Reading a nanobody interface, one mutant at a time

The surface covered by this nanobody combined a hydrophobic patch, an acidic strand, a loop and a short helix. It belonged to a DUF3297 family protein from an unclassified Variovorax, possibly to one domain of it. All structures and binding effects described here were model predictions, and experiments might show something different.

Target sequence: MNDSTTRPDLPDHLSIDPRSAHHVAAVFEHDIGIRFNGKDRADVEEYCVSEGWIKVPAGKTLDRKGKPLMLKLKGKVEAFYR

Starting nanobody: QVQLQESGGGLVQAGGSLRLSCAASGRTDSLNAMAWFRQTPGKEREFVAAILFRWDSTLYADSVKGRLTISRGNAKNTVSLQMNVLKPDDTAVYYCAAAEDRGLLNYAYWGQGTQVTVSS

This is the structural model for those sequences.
């Protein structure tokens, strides 16, 4: 990556949560896409390519903190800049 | 469907200030983030700043840190970009963008843009 804006490589493990150890602020300057088992998903909040999973909200069911329950789905993960 | 409308652009001398505003309307209950991007002719669109509503957290491009500040506006679903110590290099069309999904900030909604011109 040799342009003046230098897009960092997407990490193997990434979370949108700024409190997570896996939050990498620089990559969120760019539009990130996820394919899971070959299909685009727009609801991925965390992924790990090497371990083969994504975390997505479980519909409208809320946890005790008022946040949607999260599902961890196992499968083939591809992360890319759009 | 979400609609975004920018305001506050204009012509200003170097060293001056402007405050941009963006209002979201329509089905805004599920907006996850709002952001500012900018673009000059012949160049790729450049990220400027974002606010993540769930955590009230902000992100800034390195090129604007300390000079530009994103914040929530007074009205619901409004964000502002306070632009200080403006340089000719800040001349661009400034776009408001919004991400609806609870994902990795997929900006699906875009405003029409507001021109900021900084004269030397």
């Amino acid at each position: 990556m040799n342009d003046s804006t230098t897009r960092p490589d997407l990490p193997d493990h990434l979370s949108i949560d700024p409190r997570s150890a896996h939050h990498v602020a620089a990559v969120f300057e760019h539009d990130i896409g996820i394919r899971f088992n070959g299909k685009d998903r727009a609801d991925v909040e965390e992924y790990c390519v090497s371990e083969g999973w994504i975390k997505v909200p479980a519909g409208k069911t809320l946890d005790r903190k008022g946040k949607p329950l999260m599902l961890k789905l196992k499968g083939k993960v591809e992360a890319f800049y759009r | 469907q979400v609609q975004l409308q920018e305001s506050g652009g204009g012509l200003v001398q170097a060293g001056g200030s402007l405050r941009l505003s963006c209002a979201a309307s329509g089905r805004t209950d599920s907006l996850n983030a709002m952001a500012w991007f900018r673009q000059t002719p012949g160049k790729e669109r450049e990220f400027v700043a974002a606010i993540l509503f769930r955590w009230d957290s902000t992100l800034y491009a390195d090129s604007v840190k300390g000079r530009l500040t994103i914040s929530r506006g007074n009205a619901k679903n409004t964000v502002s970009l306070q632009m200080n110590v403006l340089k000719p290099d800040d001349t661009a069309v400034y776009y408001c963008a919004a991400a609806e999904d609870r994902g990795l900030l997929n900006y699906a909604y875009w405003g029409q843009g507001t021109q900021v011109t900084v004269s030397s």

Numbering runs sequentially along each chain, with no antibody scheme. At the start, the binder's CDR3 placed L104 among target I16, F28, I32, I34 and Y47, with L105 alongside. Binder R54 and R102 both formed salt bridges with target E45. In CDR2, W55 lay on the target's I16–P18 loop and L59 on its helix at A25. All substitutions were in the binder, and each mutant was compared with the template, the best design up to that point.

Mutant 1. W55→Y was predicted to impair binding severely. The CDR2 tryptophan had rested on target I16, D17 and P18, and with tyrosine the nanobody could not be placed reliably. The smaller ring may have covered this loop too poorly.

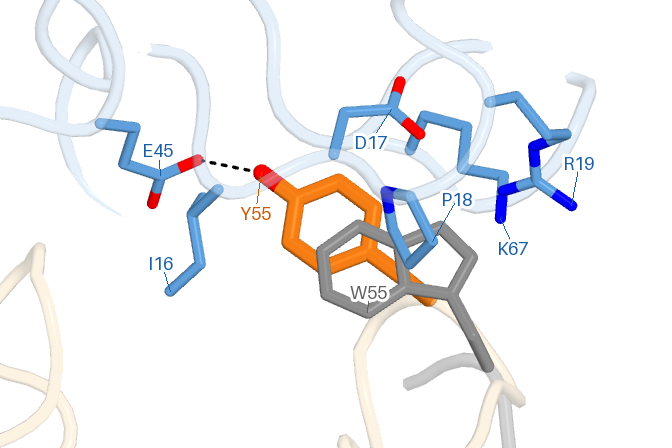
W55→Y near target I16, D17 and P18, with the old side chain gray, the new one orange and target residues blue. These views use one predicted model apiece and draw its polar contacts as dashes; the text goes by what most predictions agree on, which may be fewer bonds.

Mutant 2. R54→H with Y107→R was computed to be very unfavorable. R54 had paired with target E45, while Y107 in CDR3 only grazed D31. No dependable pose emerged. Histidine, shorter and mostly neutral, would replace that salt bridge poorly, but either substitution could have been responsible.

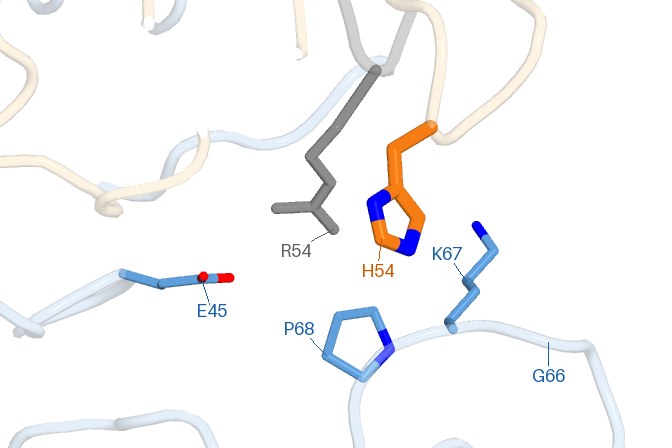
R54→H beside target E45, K67 and P68.

Mutant 3. With G103→A, the modelled interaction got weaker. Glycine had skimmed the target's A42–E45 stretch. Alanine made a backbone hydrogen bond to A42, but neighboring binder R102 lost its salt bridge to E45 and its contact with target P57. Even a methyl group apparently shifted CDR3.

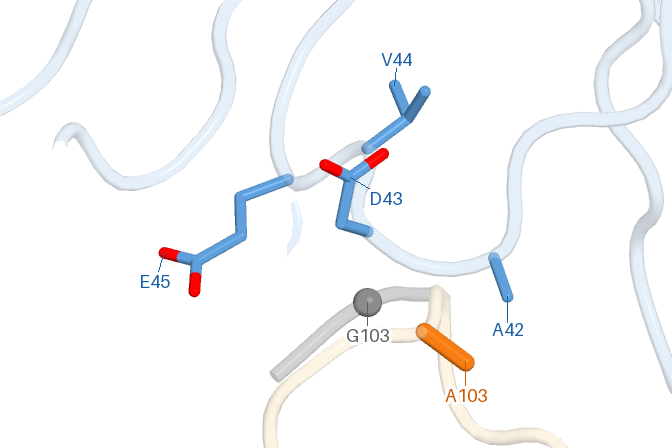
G103→A along target A42, D43, V44 and E45.

Mutant 4. L104→F was predicted to improve binding. Phenylalanine kept leucine's contacts and its backbone hydrogen bond to target V44, and added packing against L14 and V44. Binder L52 also reached target I16. The larger side chain probably filled the hydrophobic patch better, and this mutant became the template.

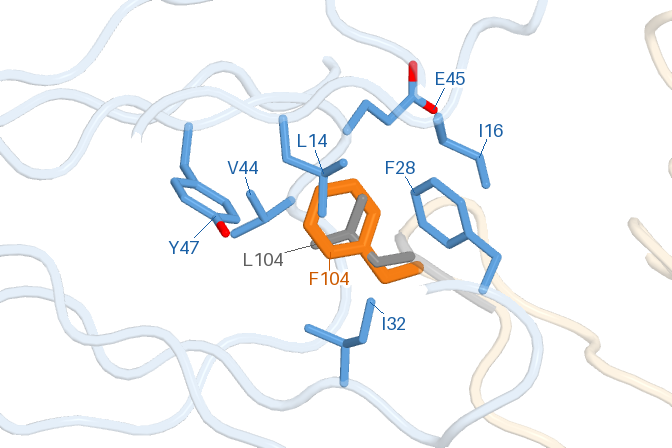
L104→F among target L14, I16, F28, I32 and Y47.

Mutant 5. R102→F and G103→M together were predicted to destabilize the complex greatly. Phenylalanine still touched target E45 but could not form arginine's salt bridge. Methionine reached target G33, I34, R41 and A42, while binder F104 lost its backbone hydrogen bond to V44. Bulk at 103 plausibly displaced the loop, though its effect was not isolated.

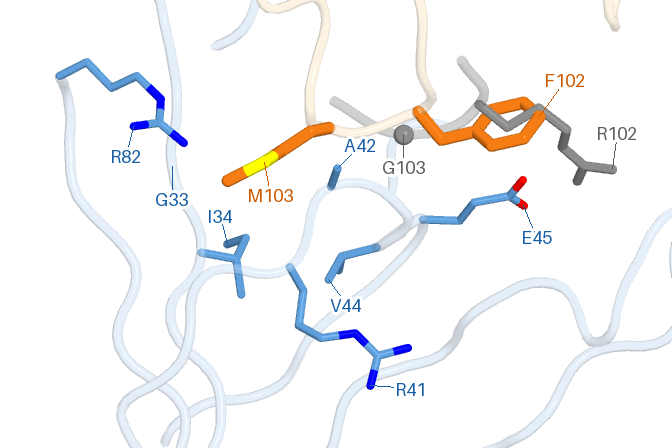
R102→F and G103→M near target I34, R41, A42 and E45.

Mutant 6. D101→I was predicted to be harmful. This CDR3 aspartate had no lasting target contact, and isoleucine only brushed E45. Binder R54 gained target P68 while L52 lost I16, changes too small to explain the result clearly.

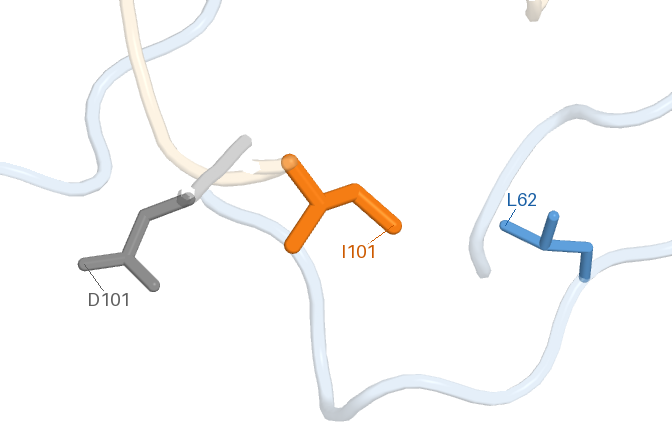
D101→I with target L62.

Mutant 7. The pair R102→I and N106→R was computed to be favorable, and became the template. Isoleucine gave up the salt bridge but packed against target I16 and E45, which still had binder R54 as a partner. Asparagine 106 had scarcely met the target, whereas arginine paired with D40 and lay on A42, despite the like charge of R82 nearby. Neither substitution could be credited alone.

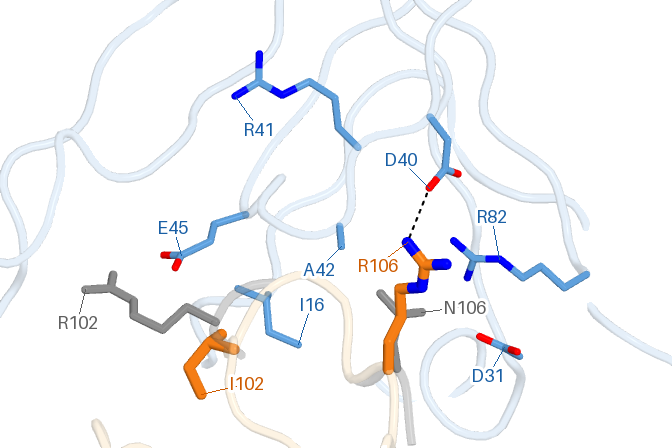
R102→I and N106→R near target I16, D40, A42, E45 and R82.

Mutant 8. R54→L with D101→P made the modelled interaction much weaker. Leucine lost arginine's hold on target E45 and P68 and merely grazed K67. Proline made little contact, and binder L52 and I102 both left target I16. The lost charge pair and a stiffened CDR3 were both possible causes.

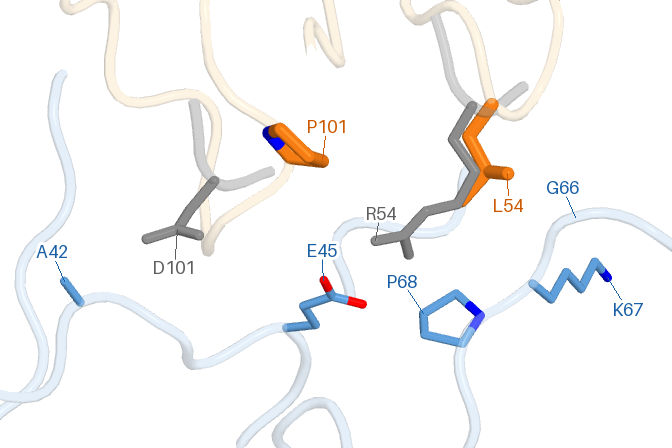
R54→L and D101→P near target A42, E45, K67 and P68.

Mutant 9. G103→A combined with F104→Y was predicted to be very harmful. Tyrosine hydrogen-bonded to the backbone of target L14, but binder positions 52, 102 and 104 all lost I16. Burying a hydroxyl may have been costly, although the alanine, here barely in contact, had already been unfavorable alone.

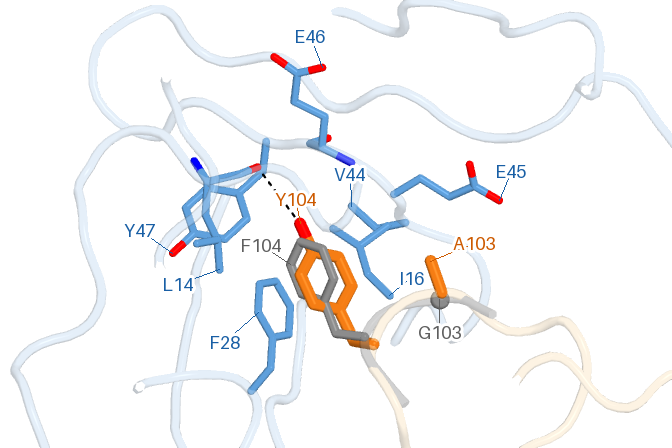
F104→Y and G103→A near target L14, I16, F28 and V44.

Mutant 10. L105→P was predicted to impair binding. Proline touched target I16 as leucine had, but binder I102 lost that residue and W55 lost a hydrogen bond to target D17. Proline's constrained backbone may have unsettled its neighbors.

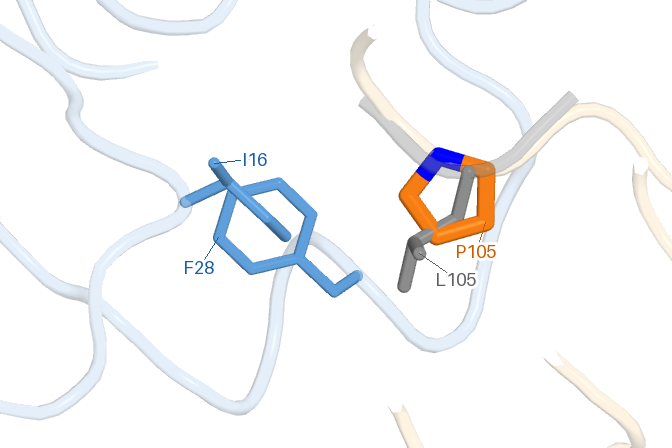
L105→P beside target I16 and F28.

Mutant 11. L59→E with F104→I was computed to be strongly unfavorable. Glutamate exchanged packing on target A25 for a hydrogen bond to H23. Isoleucine retained I16, F28, I32 and I34 but no longer reached L14 or Y47. Both changes reduced nonpolar contact, a likely shared cost.

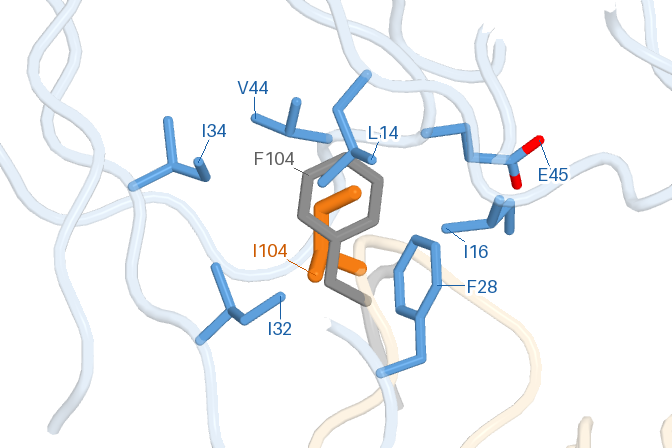
F104→I among target L14, I16, F28, I32 and I34.

Mutant 12. D101→I with F104→M was predicted to stabilize the complex, and both were carried into the template. Isoleucine now packed on target D43. Methionine released I16 and I34 but held L14, F28, I32 and Y47, with a backbone hydrogen bond to V44. Binder R106 switched from target D40 to D31. Since D101→I had been unfavorable in an earlier template, either flexible methionine supplied the gain or the isoleucine's value depended on its neighbors.

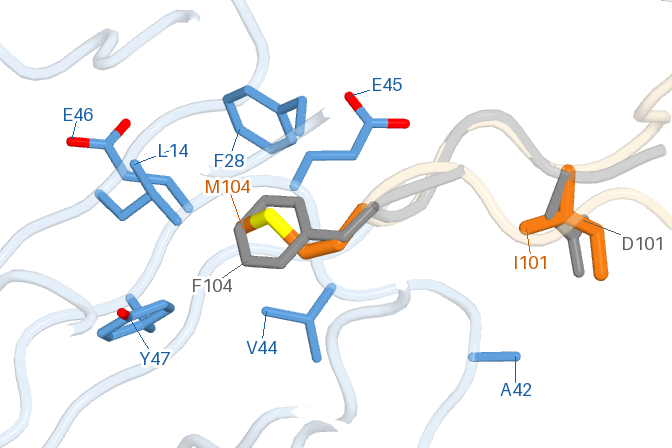
F104→M and D101→I near target L14, F28, V44 and Y47.

Mutant 13. After R54→T, the modelled interaction got weaker. The salt bridge to target E45 and the packing on P68 vanished, and threonine found no stable partner. This lone substitution suggested that arginine's reach and charge mattered.

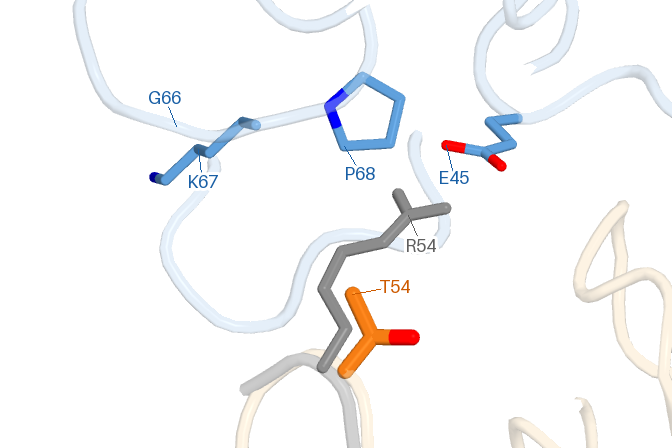
R54→T beside target E45, K67 and P68.

Mutant 14. R54→Q with L105→Y was predicted to destabilize the complex severely. The original side chains had engaged target E45 and P68, and I16 and F28, respectively. The mutant gave no trustworthy pose, so lost charge at 54 and added bulk at 105 remained only candidate explanations.

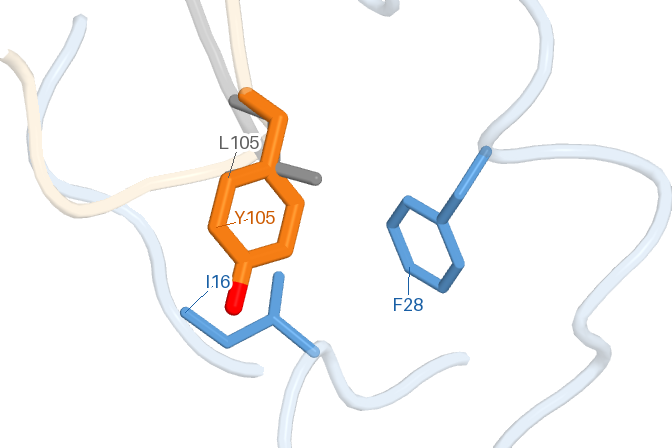
L105→Y beside target I16 and F28.

Mutant 15. L59→D and I101→Q were jointly predicted to be very harmful. Leucine had packed on target A25 and isoleucine on D43, and the polar replacements left the binding mode uncertain. An aspartate near the helix carrying target E29 may have been repelled.

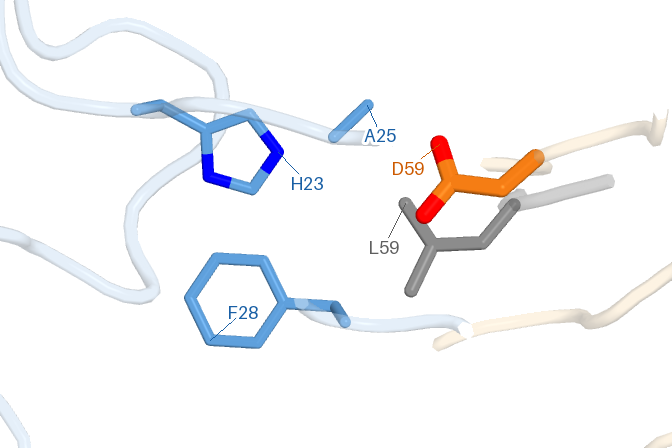
L59→D near target H23, A25 and F28.

Mutant 16. L52→I was predicted to be harmless but brought no gain, so the template kept leucine. Both isomers packed on target I16 from CDR2. Binder W55 lost its hydrogen bond to D17 without evident cost.

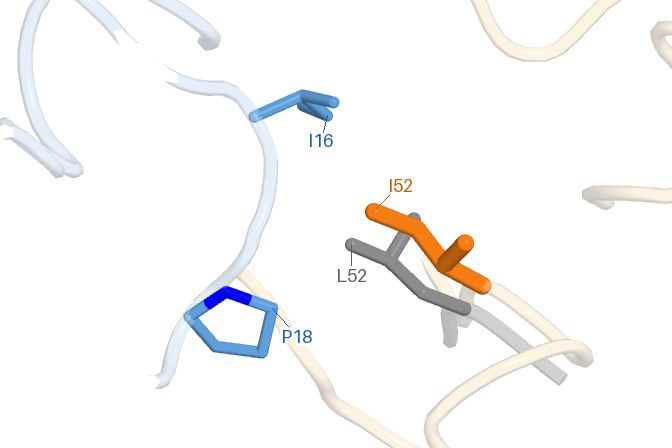
L52→I beside target I16 and P18.

Mutant 17. L59→H was computed to be unfavorable. Histidine stayed on target A25 and added a hydrogen bond to E29, but binder M104 lost target L14. The new bond apparently did not repay the replacement of a nonpolar side chain.

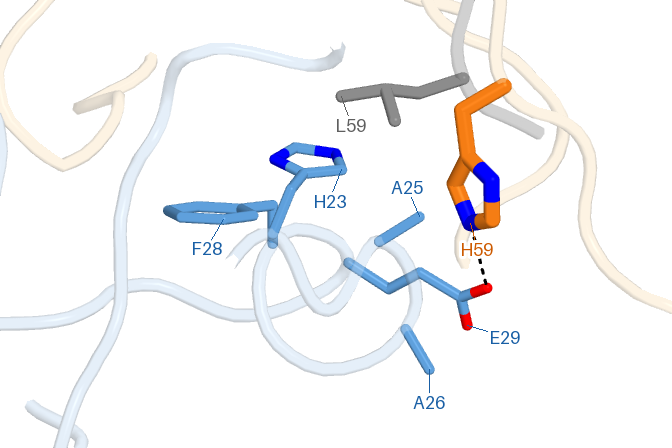
L59→H near target H23, A25, F28 and E29.

Mutant 18. G103→N was predicted to impair binding greatly. Asparagine packed on target A42 and D43, which glycine had only skimmed, so contacts alone did not explain the loss. As with alanine, the loop probably needed glycine's small size or backbone freedom.

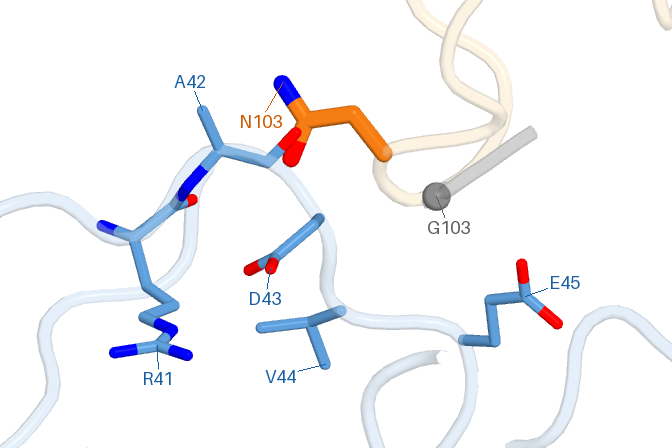
G103→N along target A42, D43, V44 and E45.

Mutant 19. R106→L left the modelled interaction essentially unchanged, and arginine stayed. Leucine made only glancing contacts, giving up the salt bridge to target D31 but also removing a positive charge beside R82. Those effects may have cancelled.

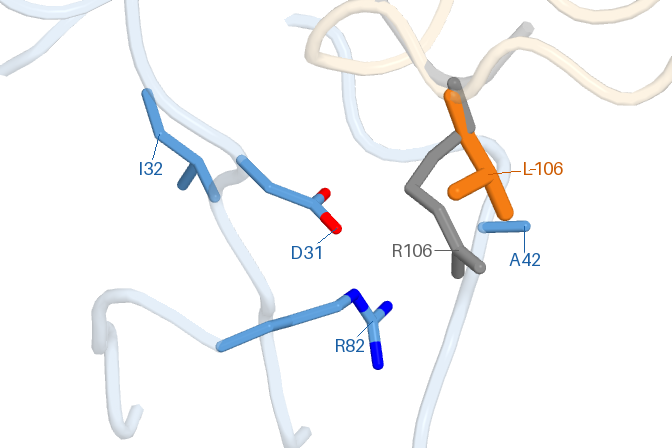
R106→L near target D31, A42 and R82.

The best design overall was mutant 12, carrying D101→I, R102→I, L104→M and N106→R, all in CDR3. It had a confidently modelled interface and was predicted to bind far better than the starting nanobody.

Final nanobody: QVQLQESGGGLVQAGGSLRLSCAASGRTDSLNAMAWFRQTPGKEREFVAAILFRWDSTLYADSVKGRLTISRGNAKNTVSLQMNVLKPDDTAVYYCAAAEIIGMLRYAYWGQGTQVTVSS

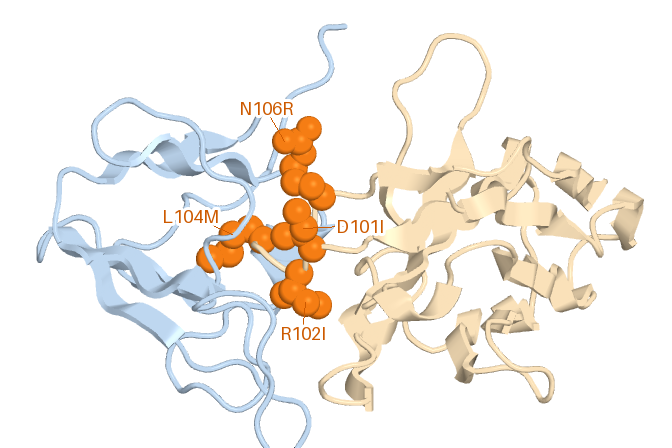
The whole final complex, with the target pale blue, the binder pale orange and side chains that differ from the start as orange spheres.

For this target, the predictions favored a large nonpolar side chain at binder position 104, phenylalanine or methionine, reaching target L14, F28, I32 and Y47 while its backbone paired with V44. Around it they favored glycine at 103 and leucine at 105. In CDR2 they favored arginine at 54 against target E45, tryptophan at 55 on the I16–P18 loop, and leucine at 59 on A25. Position 52 accepted leucine or isoleucine, and 106 arginine or leucine. Isoleucines at 101 and 102 appeared in gains only with a second substitution.

The changes to avoid, by these predictions, were any side chain at 103, loss of arginine at 54, tyrosine at 55, polar residues at 59 and proline at 105. Tyrosine and isoleucine at 104 were also suspect, though tested only in pairs. A new hydrogen bond was no guarantee of better predicted binding when existing packing was lost.